User: The target is large ribosomal subunit protein uL23 from the Parcubacteria group.

Target sequence: MKTGGLDLGQVLLRPHVTEKATDLSEKNVYAFEVNMRANKVHVRQAIEKLYKVSPVKIAMMTTKAKTMKNPRTNRTQSKRQAGKKALVYLKAGDKIEVI

Starting minibinder: SIEDYIEEFVKIAAVALKSEYLDIKKLYEKNGGNPDSDNYMDDEMFKDEVKFMFYEVSYEIIGEFKGISKKTRRALRRAARKLIKKLLKKYLGQ

The predicted pose of the binder on its target:
């Protein structure tokens, strides 16, 4: 399904896997980097199509570009690009297998 | 020393995590009115986003420490978890 010219295959860019945030994994909440053009409807449809689950709710956030400095030199080391994130909330029993 | 790495990490991370918290808080305060809006954020979503971002940013910072031993990297991850717990309690009452 396309919405505003955005193919569902273009909606979910990659999962934000955080293996060490274990208490959120017990809540069955999944984070994804998503296309800047995506909205909640796009994300819901993409999740339903790709993973065959219906999210309870979805939070959408635009993340700002950030600069990280080398802690020893105070020189610019890396930059986080601006992006868009979705938090996808699933009911108990539903899972998304992320690799 | 490992303690020097921990001190440097905590200094950098505390500033970065506060910045992330304030950014997310602005979005939460701005977008609480309409559940159908793309930017809507309830209290649970706000707290979960803060926690996700705290872990993500902390581990990104640790990743910028190059050439450190496996032992030192584990120590930095422990320090990160302690800092995150402290700041979540400070900022969110958790």

Advisor: Every structure and outcome here comes from computational prediction, with no experimental measurement behind it.

User: Would the binder's D38→Y and E64→Q variant be expected to bind less well than the start?

Advisor: Yes, far less well in the prediction. In the starting binder, loop residue D38 rests against target N39 and M60 and hydrogen-bonds to the K40 backbone, while E64 in helix 2 touches target Q77. The variant cannot be placed reliably, so neither substitution can be singled out.

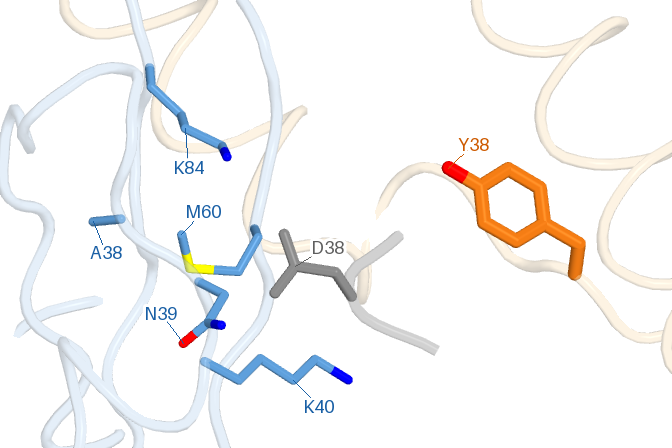
D38→Y overlaid on the starting pose near target N39, K40 and M60, with the old side chain gray, the new one orange and target residues blue. Dashes in these pictures mark polar contacts in a single prediction; the description keeps to bonds found in a majority of the models.

User: Does the E20→R and D42→L variant have weaker predicted binding than the start?

Advisor: Yes, much weaker, so the start remains the current lead. E20 in helix 1 forms salt bridges with target K66 and R80, and loop residue D42 with target K57. No dependable pose emerges, but losing two acids that face basic residues is a plausible cause.

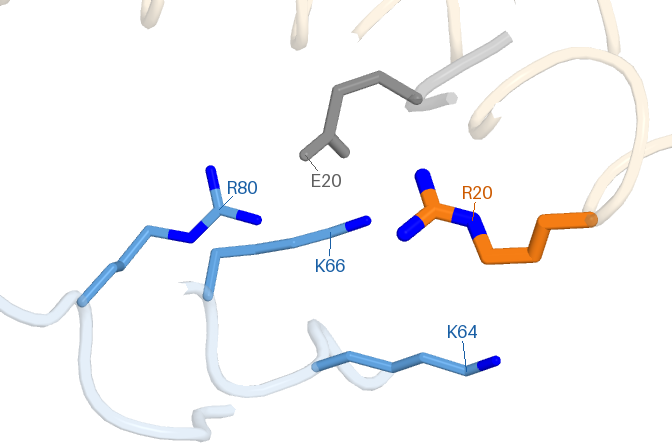
E20→R overlaid on the earlier pose near target K64, K66 and R80.

User: Do E56→T and E64→S make this a better binder in the model?

Advisor: No, it is predicted to be about the same. T56 gives up a salt bridge to target K85, while S64 adds a hydrogen bond to target Q77, possibly compensating.

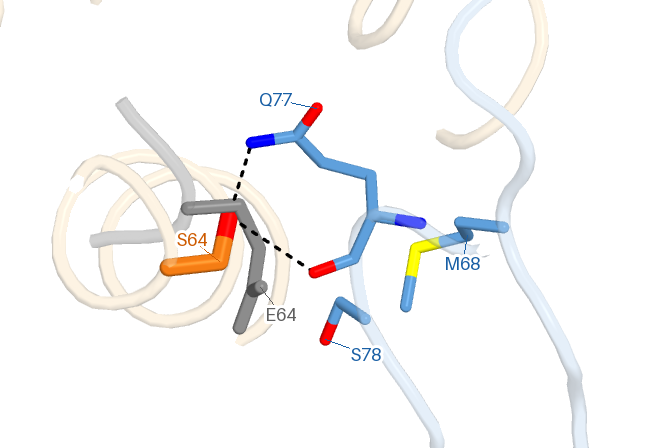
E64→S beside target M68, Q77 and S78.

User: Would D38→N with M45→E be expected to bind less well than the current lead?

Advisor: Yes, the predicted drop is large. N38 loses the hydrogen bond to the target's K40 backbone and only grazes that region. E45 in helix 2 still lies against target K57, A59 and Y89, adding a salt bridge to K57. A loosened loop or a partly buried charge could be responsible.

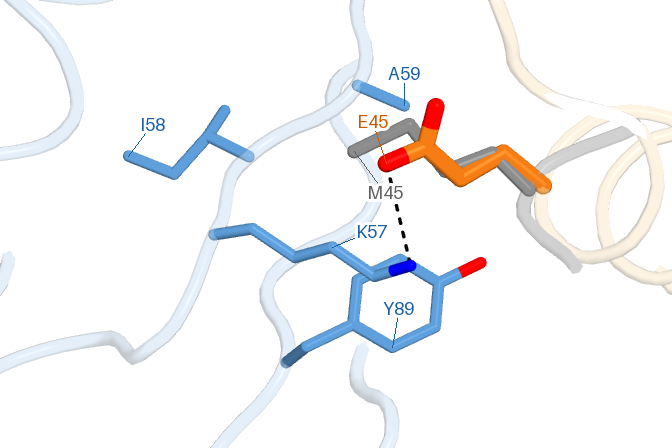
M45→E among target K57, A59 and Y89.

User: Does the D38→Y and Y55→M variant bind less well in the model?

Advisor: Yes, it is predicted to bind far less well, and its placement is uncertain. The original Y55 touches target A21. All three variants replacing binder D38 fare badly, suggesting that this aspartate matters, although it never changes alone.

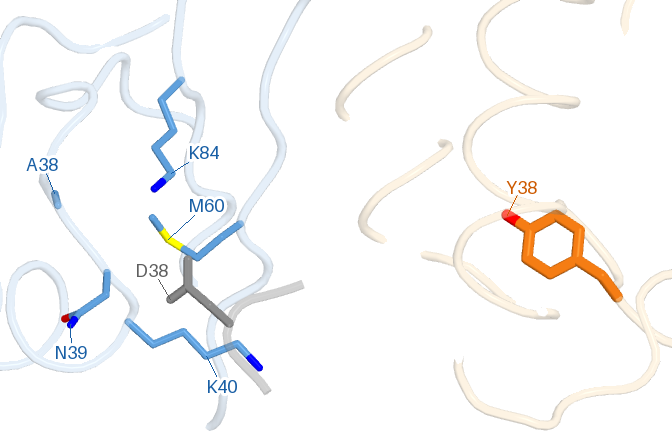
D38→Y superimposed on the earlier pose beside target N39, K40 and M60.

User: Does K11→D improve predicted binding?

Advisor: Yes, it does, and this variant becomes the current lead. K11 in helix 1 has no stable target contact, whereas D11 rests on target P71 and forms a salt bridge with R72. Binder E7 also pairs with that arginine. Swapping a positive charge for a negative one probably suits this basic target loop.

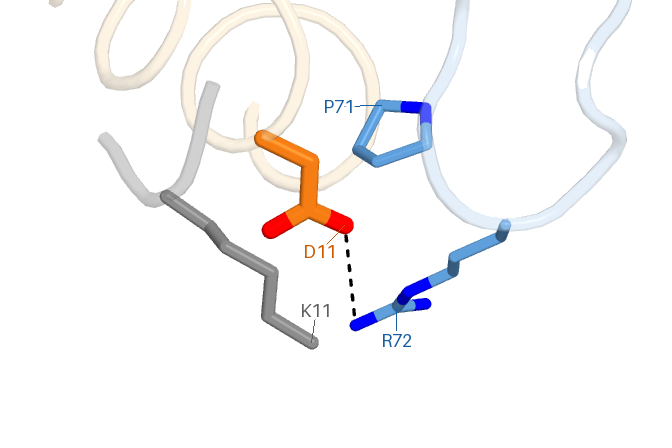
K11→D beside target P71 and R72.

User: Would adding A16→S and M53→N weaken predicted binding?

Advisor: No, it stays about level. Binder position 16 touches target M68 either way. N53 trades methionine's packing against target M61, T63 and K85 for a hydrogen bond to R80. Neither substitution is kept.

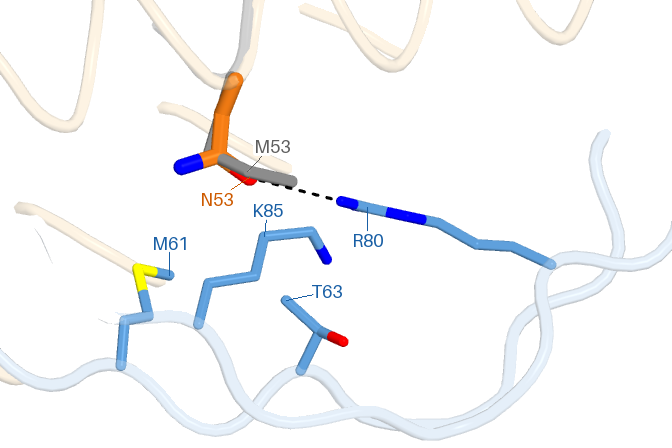
M53→N near target M61, T63, R80 and K85.

User: Does the I24→L and E49→R variant bind less well in the model?

Advisor: No, about as well, by prediction. L24 loses isoleucine's contact with target M61. In helix 2, R49 keeps glutamate's contact with target M61, leaves L87 and hydrogen-bonds to the M60 backbone. The current lead stands.

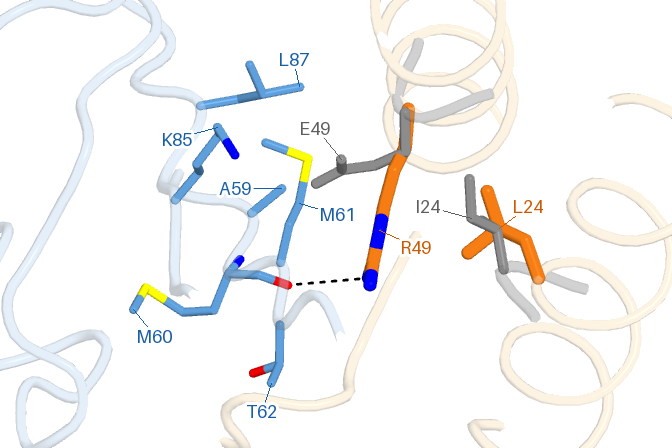
E49→R and I24→L near target M60, M61 and L87.

User: Do S19→Y and D48→L make a better predicted binder?

Advisor: No, a far worse one. S19 hydrogen-bonds to target K66. D48 in helix 2 touches target L24, pairs with K27 and hydrogen-bonds to Y89. Leucine cannot make those polar bonds, but with two substitutions and no trustworthy pose, the cause stays open.

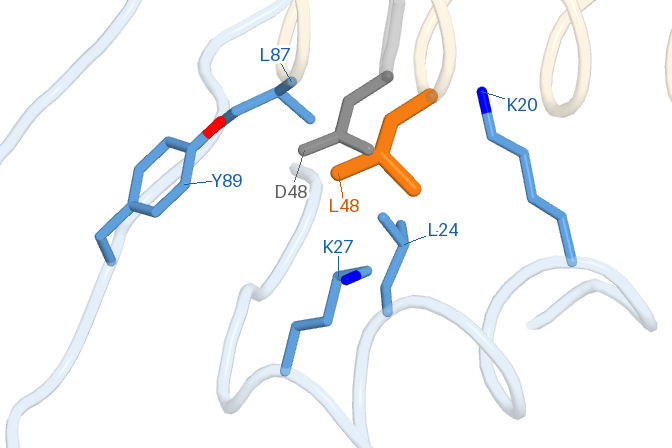
D48→L overlaid on the earlier pose near target L24, K27 and Y89.

User: Would D11→S with E49→Q be expected to bind less well?

Advisor: No, predicted binding is similar, and the current lead is unchanged. S11 lets go of target P71 and R72, and Q49 touches target M61 but no longer L87. Binder I12 picks up target P71, though the contacts do not clearly explain why losing the salt bridge costs so little.

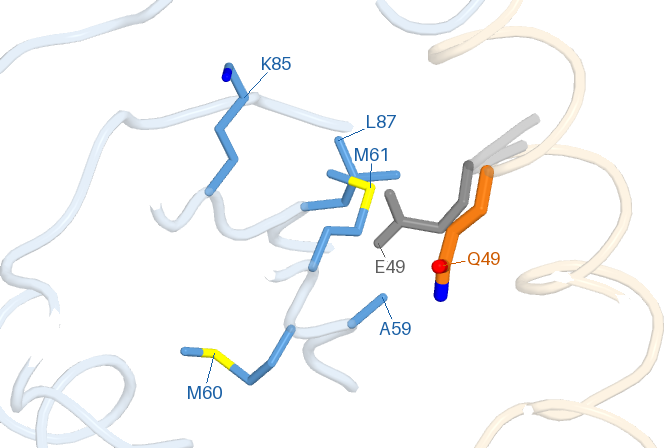
E49→Q beside target M61, K85 and L87.

User: Does the D48→E variant bind less well in the model?

Advisor: Yes, its predicted binding is far weaker, with no reliable pose. This step isolates binder position 48 and preserves its charge. Glutamate is one methylene longer, so the fit against target L24, K27 and Y89 probably depends on aspartate's shorter reach.

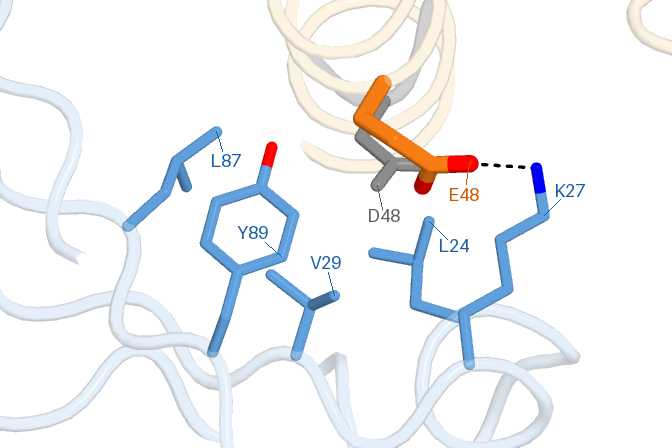
D48→E near target L24, K27 and Y89.

User: Do E49→M and E64→K make a better predicted binder?

Advisor: Yes, and both join D11 in the current lead. M49 extends glutamate's contacts with target M61 and L87 to A59 and M60, and a flexible nonpolar chain plausibly suits this hydrophobic strand surface. K64 touches target Q77 as well as the earlier S78. Either substitution could contribute.

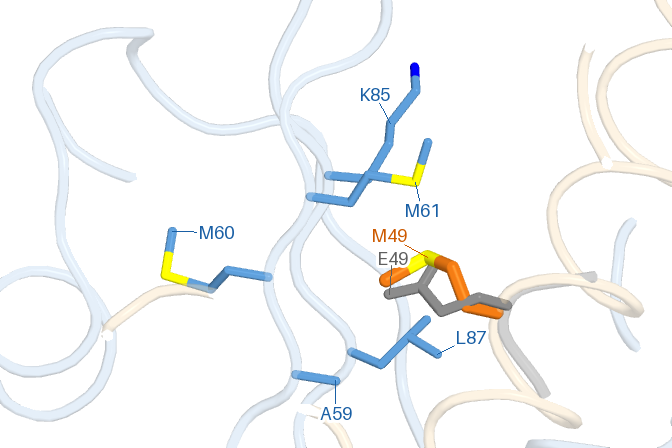
E49→M among target A59, M60, M61 and L87.

User: Would D11→L weaken predicted binding relative to that lead?

Advisor: No, it is about the same. L11 loses the salt bridge but still lies against target P71 and R72, so packing may stand in for charge pairing. The binder keeps D11.

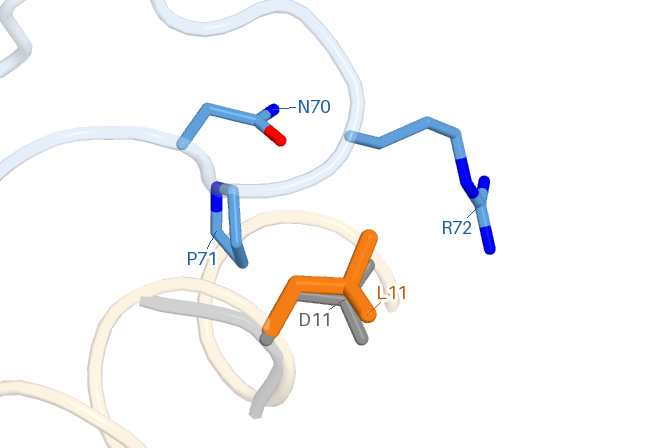
D11→L beside target N70, P71 and R72.

User: Does the V15→N and K51→L variant bind less well in the model?

Advisor: No, it is predicted to do about as well, and is not carried forward. N15 loses valine's contact with target P71. L51 exchanges a salt bridge to target D23 for packing against D23 and L24, while binder K85 takes over the bridge, perhaps cushioning the change.

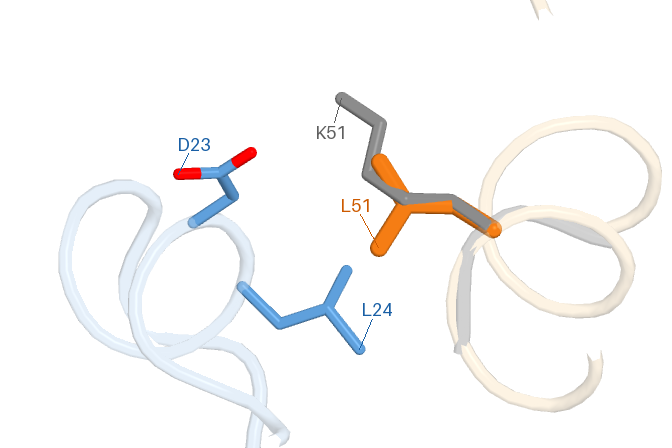
K51→L beside target D23 and L24.

User: Do E8→N and M45→I improve predicted binding?

Advisor: No, they make little difference. N8 preserves a hydrogen bond to target N70. I45 touches only target A59, whereas methionine also reaches K57, I58 and Y89, so a shorter hydrophobic side chain seems adequate here.

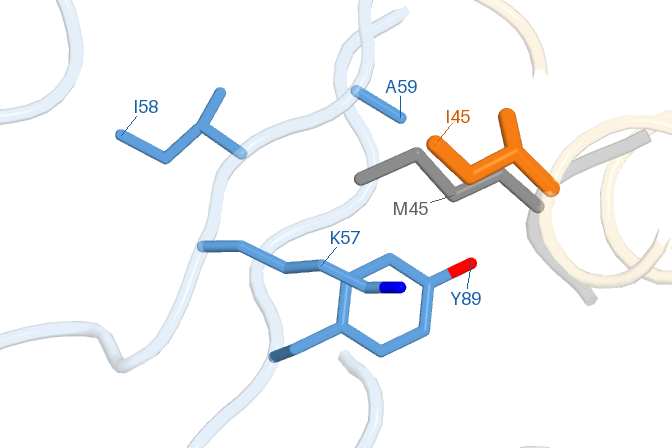
M45→I near target K57, I58, A59 and Y89.

User: Would E44→T with F52→N be expected to bind less well than the current lead?

Advisor: No, about as well in the prediction. T44 loses salt bridges to target K27 and K57. F52 spans target H16, L24, A31, K85 and L87, while N52 just touches L87 and hydrogen-bonds to K85. The contacts leave this tolerance largely unexplained.

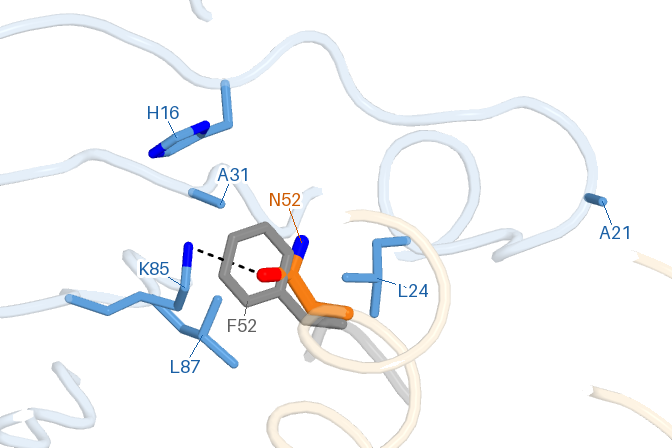
F52→N among target H16, L24, A31, K85 and L87.

User: Does the E44→R and I61→L variant have weaker predicted binding?

Advisor: No, it roughly matches the current lead. R44 gives up both salt bridges and brings a positive charge near target K57, again suggesting those bridges are dispensable. L61 still touches target M68, and meets Q77 through packing instead of a backbone hydrogen bond.

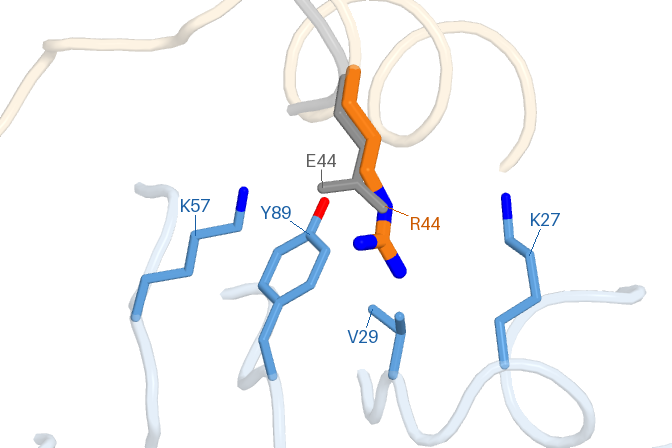
E44→R near target K27, K57 and Y89.

User: Do M41→V and E56→D make a better binder in the model?

Advisor: No, the prediction is essentially unchanged. Loop residue M41 only brushes target A59, so little is lost when V41 has no lasting contact. D56 moves a salt bridge from target K20 to R80. The current lead stays.

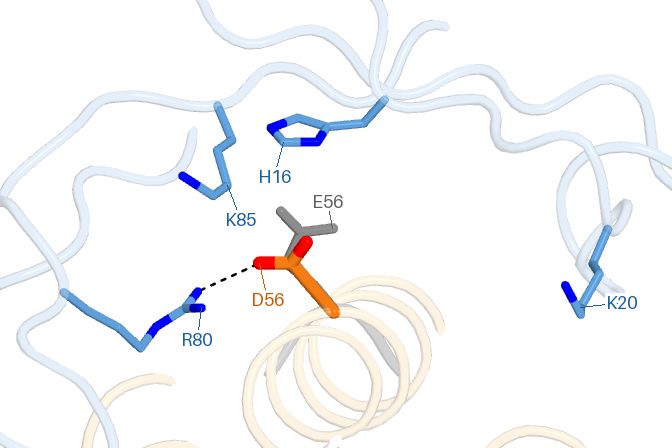
E56→D near target K20, R80 and K85.

User: Would Y55→N with E56→N be expected to bind less well?

Advisor: No, it is predicted to bind better, and both substitutions are kept. Y55 touches target K20 and E56 forms a salt bridge with it; afterwards, N55 rests on target T22 and N56 hydrogen-bonds to target R80. Smaller neutral side chains may seat this part of helix 2 better, though their contributions cannot be separated.

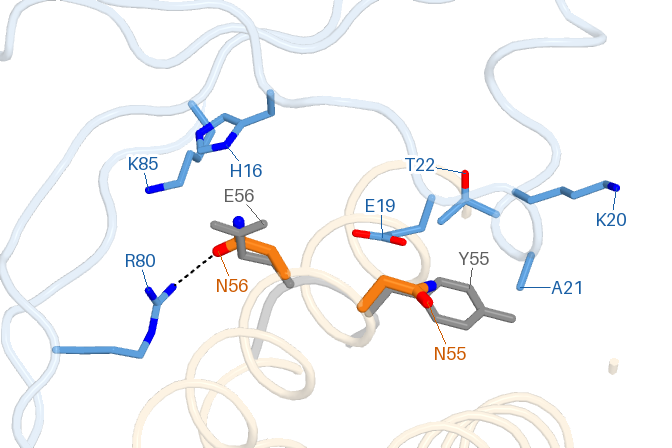
Y55→N and E56→N near target K20, T22 and R80.

User: Which design ranks highest overall?

Advisor: The one carrying K11→D, E49→M, Y55→N, E56→N and E64→K, which is predicted to bind far better than the start, with a confidently modelled interface.

Its sequence: SIEDYIEEFVDIAAVALKSEYLDIKKLYEKNGGNPDSDNYMDDEMFKDMVKFMFNNVSYEIIGKFKGISKKTRRALRRAARKLIKKLLKKYLGQ

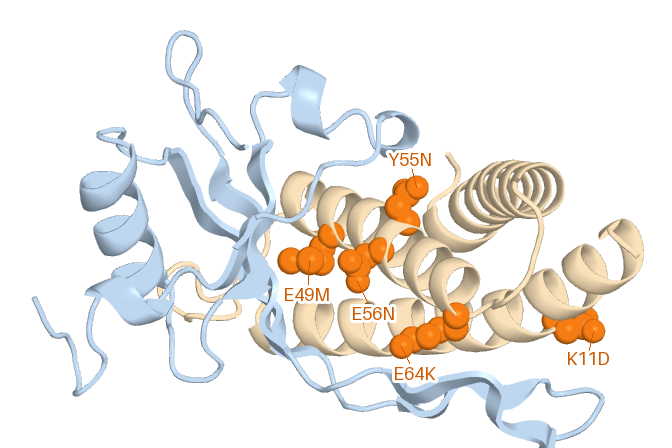
The final complex, with the target pale blue, the binder pale orange and side chains that differ from the start as orange spheres.

User: What does this target want from a binder?

Advisor: The predictions favor well-placed acids around a hydrophobic patch. The clearest preference is aspartate at binder position 48, facing target K27 and Y89. Paired substitutions also point to keeping D38 against the target's K40 backbone, and E20 and D42 opposite target K66 and K57.

On the target's strands, the favored design uses nonpolar binder residues M45 and M49. Position 11 accepts aspartate or leucine beside target P71 and R72, and asparagines at binder positions 55 and 56 do well together. Binder positions 44, 51 and 52 tolerate change despite their contacts.

The predictions argue against lysine at 11 and even the conservative glutamate at 48. Less directly, they disfavor replacing D38, charging position 45, or removing the acids at 20 and 42 together.